# Nanobody replacements against cobalt-precorrin 5A hydrolase

The target is cobalt-precorrin 5A hydrolase from Oceanospirillales, possibly a single domain: MSGQALKVVGFGFRRGASLASLAGLLDTLTQRFGAIDALAATQSMRPLVQSLGQARCLNVILVADAHLPSVTTLTQSVQSLQARGTGSVAEAVALLAAGPGAHLLGPRHICADRQATAAIAIGRSL

The starting nanobody, numbered sequentially like the target: QVQLVESVGGLVQPGDSLRLSCAASGPFFSRYVFAWFRQVPGKEREFVSHIESDGSTNYADSVEGRFTISRDSAKRTVYLQMNTLAPEDTAAYYCAAVLLVGDGVRSAGYYTSWGQGTLVTVSS

A model of the two together, with the target as the first chain:
Amino acid sequence: MSGQALKVVGFGFRRGASLASLAGLLDTLTQRFGAIDALAATQSMRPLVQSLGQARCLNVILVADAHLPSVTTLTQSVQSLQARGTGSVAEAVALLAAGPGAHLLGPRHICADRQATAAIAIGRSL
Amino acid sequence: QVQLVESVGGLVQPGDSLRLSCAASGPFFSRYVFAWFRQVPGKEREFVSHIESDGSTNYADSVEGRFTISRDSAKRTVYLQMNTLAPEDTAAYYCAAVLLVGDGVRSAGYYTSWGQGTLVTVSS
């Protein structure tokens, strides 16, 4: 039997992004798409998302930074392409954490201060 | 948060084999890197082996060829098969885990979950 649907919210953000900004993005995505099963972040940027996961009782799936270029994103930024080799860190992290065959439920969402983004992908629990 | 529980270790003689197991309870078993570390009293924890979410394995030079890490998703268990044991393998062995899609790491500080450890003693 295939696993149940798994909804993963992936984050991309600049240094100095606040926990409140990530929480707001998570709240927006939860309101739009329903309950979230896990958060995701790159290994190099893990502490802030791990703090959010702890606060919200959600597991954080880390994604190795070297794997970001391996998936196709819906949106692209020059900064992400130059720094990380991906069009969107948030989208790439969400897809990789959600697993093989995962797809995005939409493009990334950008918080008001533009220091953080989030994207949501759906995959299978196994 | 995955809970990790190692099997009971043992007292063995040089040349013997021993298999350790680590039961992992919790969701997302297939997204973990699992690792074994070992520690001799008074020294820092030493990397032994890890197994990545895609099944790829990595070993410390001192154990490669003698030890094998594996996992069984149906039993939610990680194994360390230790062959040709020598006195220098005497240590407390720890199972460790981190939710990571990608390459595993050898530094203990990257692992978020740890078992309580189990003692393996190799004597003459």

All structures and binding effects here are computed predictions, not measurements.

## Arginine 31 to tyrosine

What does a ring do at this CDR1 position of the nanobody? The mutant ranks far lower than the starting design. Arg31 hydrogen-bonds to the target backbone at Ala97, Ala98 and Arg124, while Tyr31 yields no reliable model of the complex.

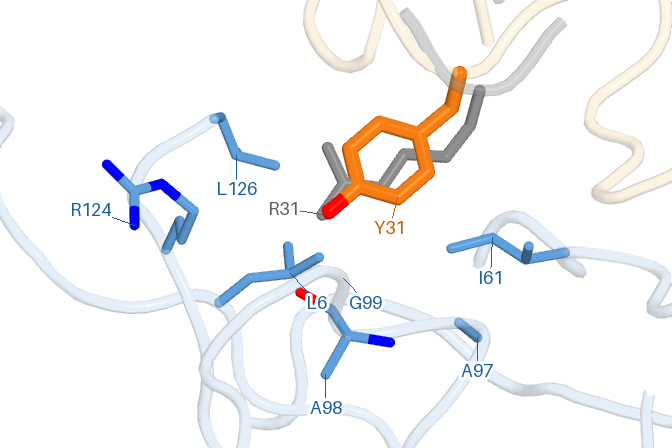
Arginine 31 to tyrosine near target Ala97, Ala98 and Arg124, with the old side chain gray, the new orange and the target blue. Throughout, dashed lines are the polar contacts of just the one model drawn; a bond that most other predictions lack is treated as absent in the text.

## Leucine 100 to isoleucine, threonine 112 to aspartate

How do these CDR3 replacements fare? Together they are expected to help, making this the best design so far. Ile100 keeps leucine's packing against target Gln43, Leu62 and Val63, but loses Ala64. Where Thr112 only grazes target Gln50, Asp112 hydrogen-bonds to it and forms a salt bridge with Arg46. The binder's Val101 also gains packing against target Leu96. Neither replacement can be credited alone.

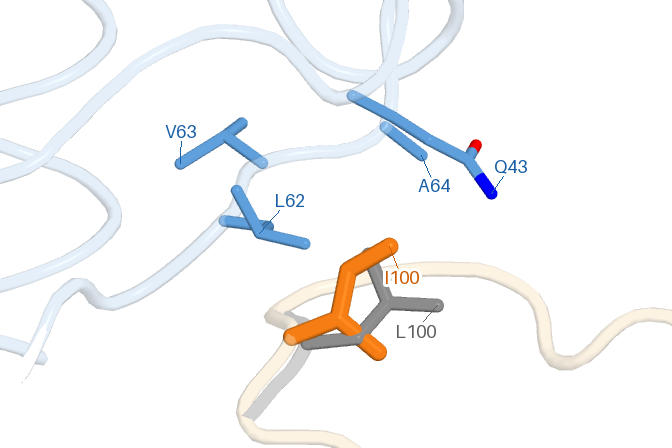
Leucine 100 to isoleucine, with target Gln43, Leu62, Val63 and Ala64.

## Arginine 31 to tryptophan

Can a larger ring stand in for arginine? It is predicted to be very harmful and is dropped. No dependable binding mode emerges. The target's backbone oxygens probably suit arginine's long reach and multiple hydrogen-bond donors, which neither ring matches.

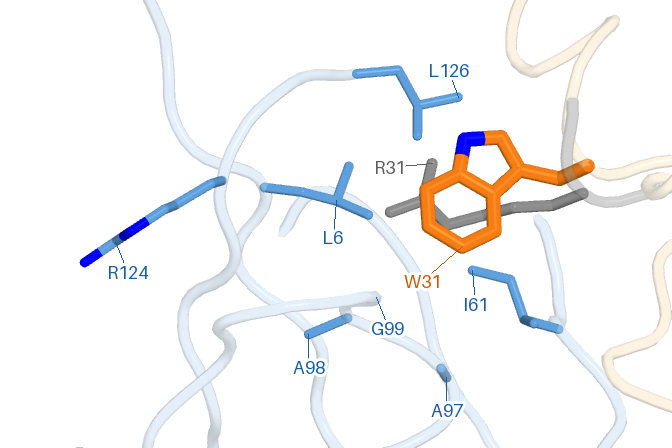
Arginine 31 to tryptophan, with target Ala97, Ala98 and Arg124.

## Tyrosine 110 to glutamate

What about another acid in CDR3? This mutant ranks higher and becomes the best design so far. Tyr110 packs against target Gln43 and makes a backbone hydrogen bond to Arg46. Glu110 hydrogen-bonds to Gln43 and forms a salt bridge with Arg46, suggesting that this polar patch welcomes negative charge.

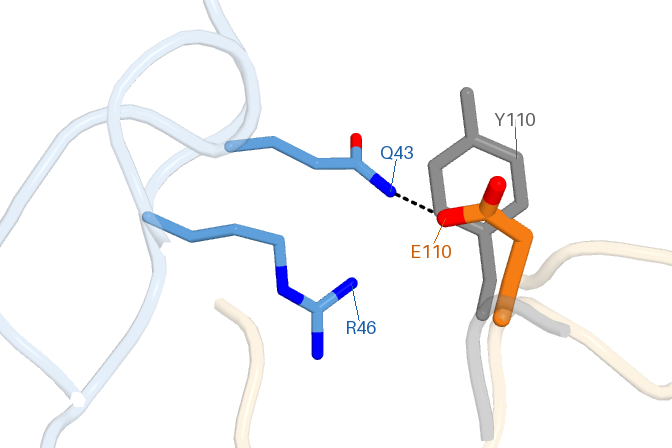
Tyrosine 110 to glutamate, with target Gln43 and Arg46.

## Proline 27 to arginine

Does a positive charge suit this part of CDR1? The replacement is expected to help and is kept. Pro27 merely brushes target Asn59, whereas Arg27 reaches Asp37 in a target loop. The resulting salt bridge plausibly explains the gain.

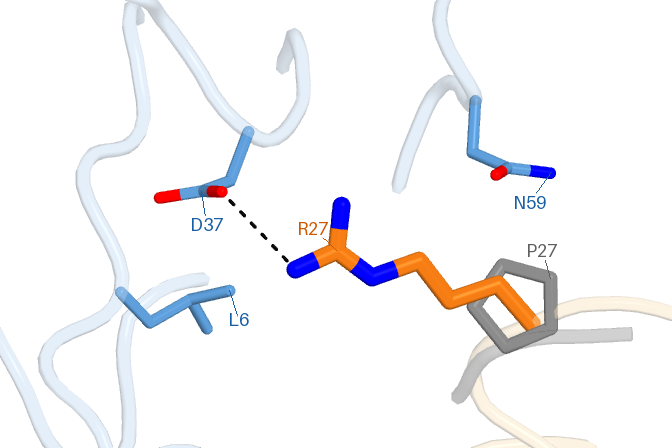
Proline 27 to arginine, with target Leu6, Asp37 and Asn59.

## Serine 56 to arginine, glycine 102 to tyrosine

What do larger side chains in CDR2 and CDR3 bring? The pair is predicted to be harmful and is discarded. Neither residue at 56 holds a target contact. Gly102 skims target Ala64 and His67; Tyr102 packs against His67 and Leu96 and makes a backbone hydrogen bond to His67. However, the binder's Val101 loses its backbone bond with target Ala64, which may outweigh the additions.

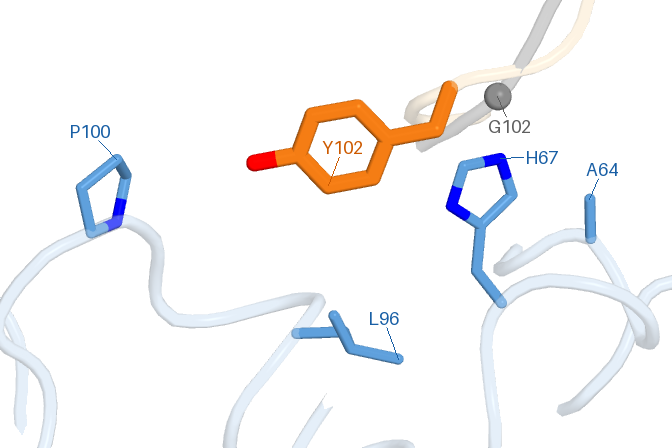
Glycine 102 to tyrosine, with target Ala64, His67 and Leu96.

## Valine 33 to asparagine, glycine 102 to tyrosine

How does Tyr102 fare alongside a CDR1 replacement? This mutant ranks far below the best design so far. Tyr102 again packs against target His67 and Leu96, but the binder's Glu110 loses its salt bridge with target Arg46. Position 33 has no lasting target contact either way, and the contacts do not clearly explain so large a drop.

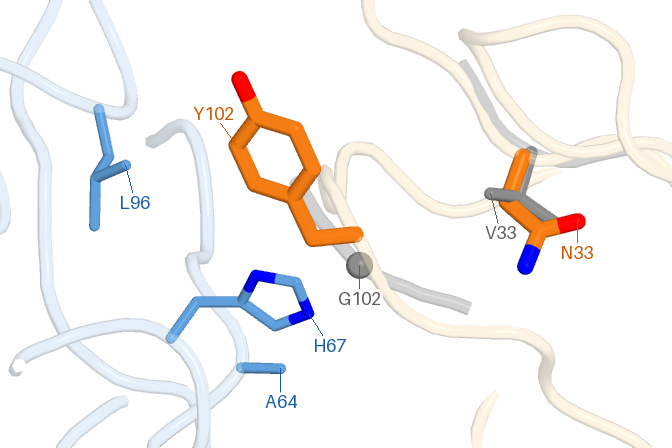
Glycine 102 to tyrosine and valine 33 to asparagine, with target Ala64, His67 and Leu96.

## Phenylalanine 28 to isoleucine, arginine 31 to histidine

What follows from shrinking two CDR1 side chains? The change is expected to hurt badly and is dropped. Phe28 lies against target Leu6, Ala38 and Asn59, but Ile28 retains only Asn59. His31 rests on Leu6 and lacks arginine's hydrogen bond to Ala97. Either loss could matter.

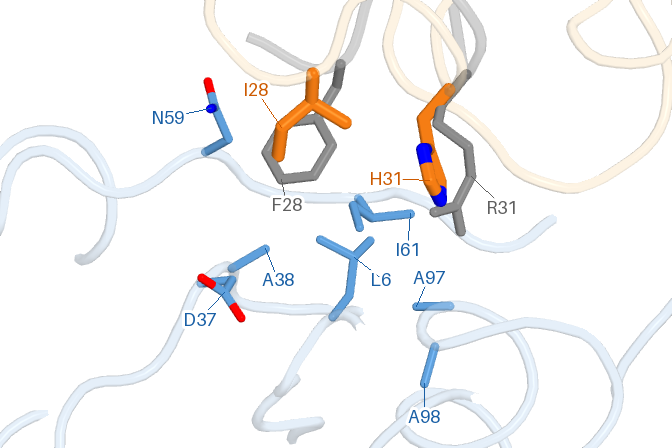
Arginine 31 to histidine and phenylalanine 28 to isoleucine, with target Leu6, Ala38, Asn59 and Ala97.

## Arginine 27 to lysine, tyrosine 32 to arginine, valine 98 to leucine, glutamate 110 to aspartate

How does this set across CDR1 and CDR3 compare? It ranks higher and takes over as the best design so far. Arg32 hydrogen-bonds to target Asn59, which Tyr32 hardly reaches. Leu98, like valine, only grazes target Arg46 and Leu62.

Lys27 gives up the salt bridge with target Asp37, and Asp110 retains only a backbone hydrogen bond to Arg46. The binder's Asp112 also loses its bonds to target Arg46 and Gln50. With so much lost, the contacts explain the gain poorly, though Arg32 may contribute.

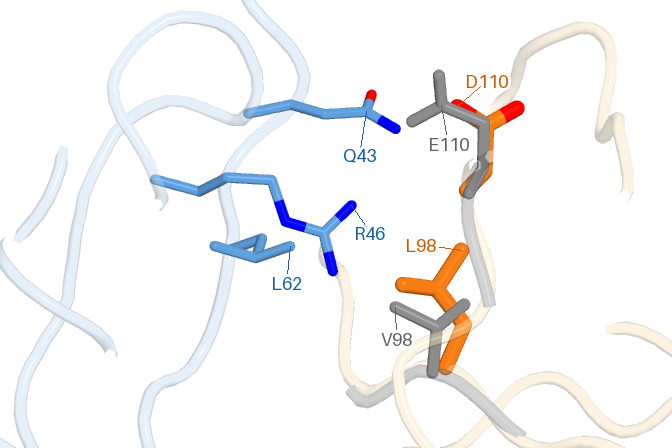
Glutamate 110 to aspartate and valine 98 to leucine, with target Gln43, Arg46 and Leu62.

## Serine 30 to glycine, aspartate 110 to phenylalanine

What happens when two polar groups go? The mutant ranks lower and is set aside. In CDR1, Gly30 lacks serine's hydrogen bond to the backbone of target Leu126. Phe110 packs against target Gln43 but loses the backbone bond to Arg46. Their separate effects are unknown.

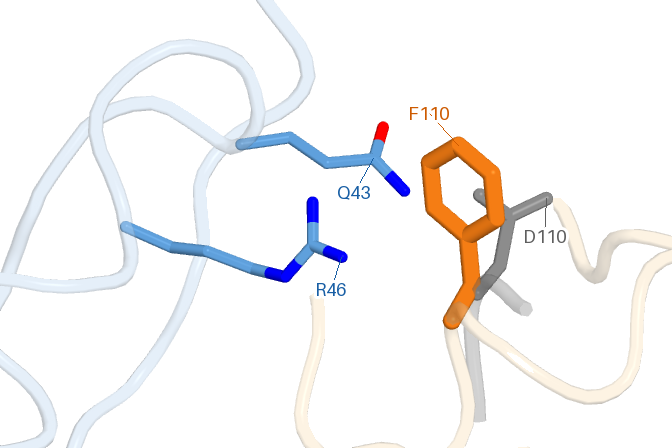
Aspartate 110 to phenylalanine, with target Gln43 and Arg46.

## Arginine 31 to tyrosine, arginine 32 to tyrosine, isoleucine 100 to arginine, glycine 102 to alanine

What comes of reworking both loops this way? The combination is predicted to be severely harmful and is discarded. No reliable complex is modelled. The replaced residues include those bonding to target Ala97 and Asn59 and packing against Gln43 and Leu62. Tyr31 has a similar effect alone, so the other replacements cannot be judged here.

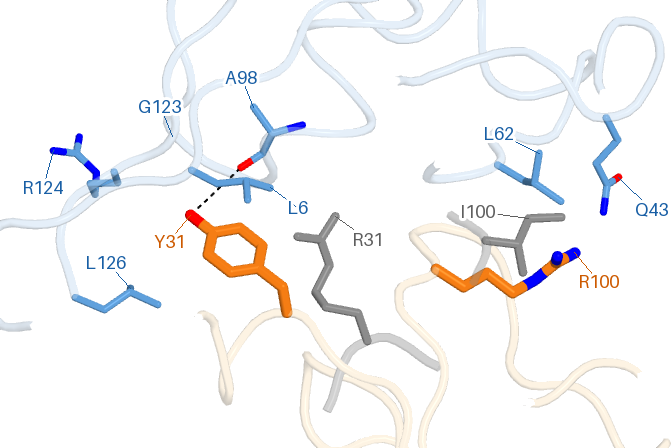
Arginine 31 to tyrosine and isoleucine 100 to arginine, with target Gln43, Leu62, Ala98 and Arg124.

## Leucine 99 to alanine, isoleucine 100 to tyrosine, valine 101 to isoleucine, aspartate 103 to glutamate

How does the middle of CDR3 respond? These replacements are expected to hurt and are not kept. Backbone pairing with target Leu62 and Ala64 survives, but Ala99 packs only against Ile61, losing leucine's contacts with Asn59 and Val60. Tyr100 adds a hydrogen bond to target Gln43 and packing against Ala64, while Ile101 trades Leu96 for Val63. Glu103 loses aspartate's faint contacts. Reduced packing at 99 is one possible cause.

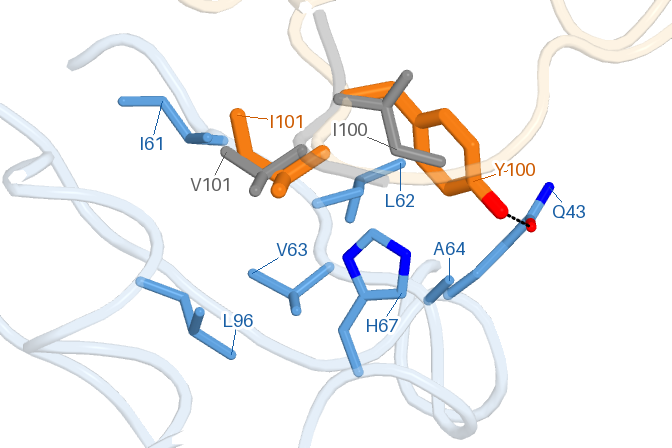
Valine 101 to isoleucine and isoleucine 100 to tyrosine, with target Gln43, Leu62, Val63, Ala64 and Leu96.

## Arginine 32 to asparagine

Will a shorter polar side chain serve here? It ranks below the best design so far, so arginine stays. Asn32 loses the hydrogen bond to target Asn59, probably for lack of reach. The binder's Asp112 regains its salt bridge with target Arg46, apparently without compensating.

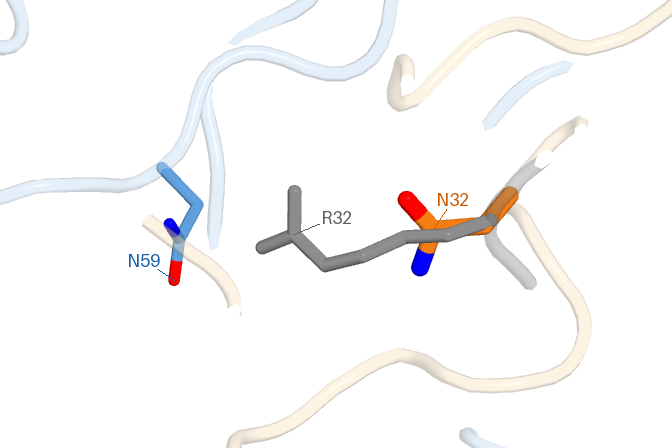
Arginine 32 to asparagine, with target Asn59.

## Serine 30 to aspartate, aspartate 103 to tyrosine

What do an acid in CDR1 and a ring in CDR3 offer? They are predicted to be harmful together and are dropped. Neither holds a target contact. Aspartate normally cannot donate a hydrogen bond, which may explain losing serine's link to target Leu126. Tyr103 gives up only glancing contacts with target Ala64 and His67.

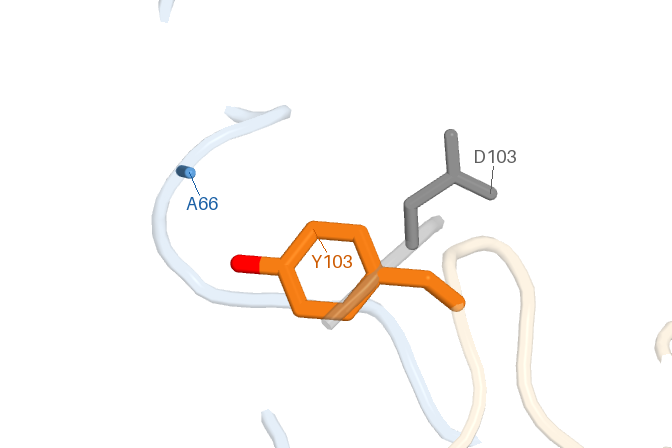
Aspartate 103 to tyrosine, with target Ala66.

## Glycine 102 to alanine

Does one methyl group matter in CDR3? It is expected to hurt, so glycine remains. Both residues only skim target Ala64 and His67, leaving the contacts uninformative. The loop may need glycine's backbone freedom, which would also fit the Tyr102 mutants.

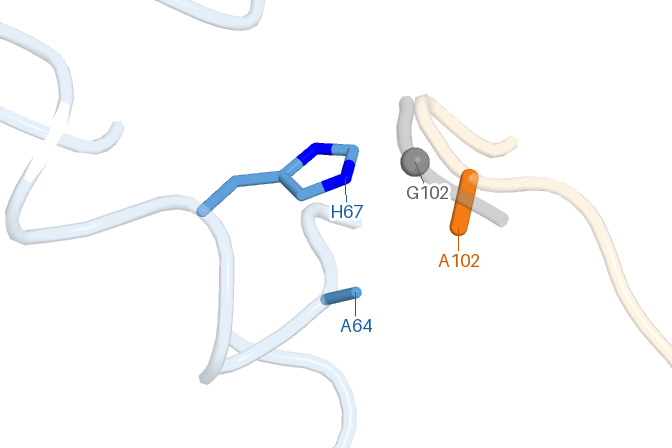
Glycine 102 to alanine, with target Ala64 and His67.

## What this target wants from a binder

The best design overall carries Lys27, Arg32, Leu98, Ile100, Asp110 and Asp112. It ranks far higher than the start, with a confidently predicted interface: QVQLVESVGGLVQPGDSLRLSCAASGKFFSRRVFAWFRQVPGKEREFVSHIESDGSTNYADSVEGRFTISRDSAKRTVYLQMNTLAPEDTAAYYCAALLIVGDGVRSAGDYDSWGQGTLVTVSS

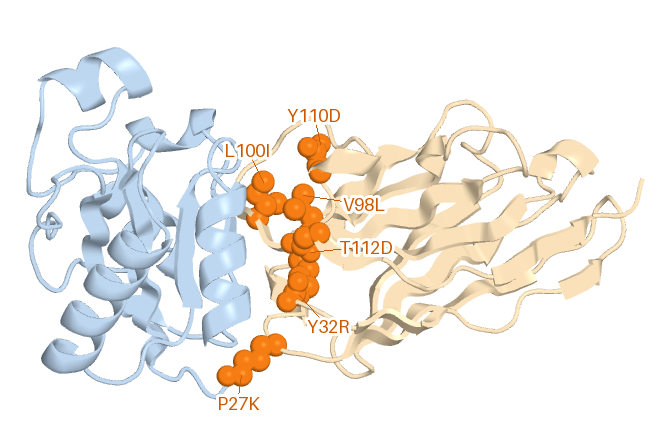
The final complex, with the target pale blue, the binder pale orange and side chains that differ from the start as orange spheres.

The predictions favor a CDR3 whose Leu99 and Val101 pair backbone to backbone with target Leu62 and Ala64, along a strand and the loop after it. Aliphatic side chains at binder positions 99 to 101 supply the packing, followed by glycine at 102. An acid at 110 is favored near target Arg46, although the best design holds no salt bridge there.

In CDR1, the predictions favor Phe28 against target Leu6, Ala38 and Asn59, and hydrogen-bond donors nearby: Ser30 for target Leu126, Arg31 for Ala97 and Arg32 for Asn59. The evidence for Phe28 and Ser30 comes only from combined replacements. Above all, the predictions argue against rings at 31, and also against shortening Arg32 to asparagine or adding a side chain at 102.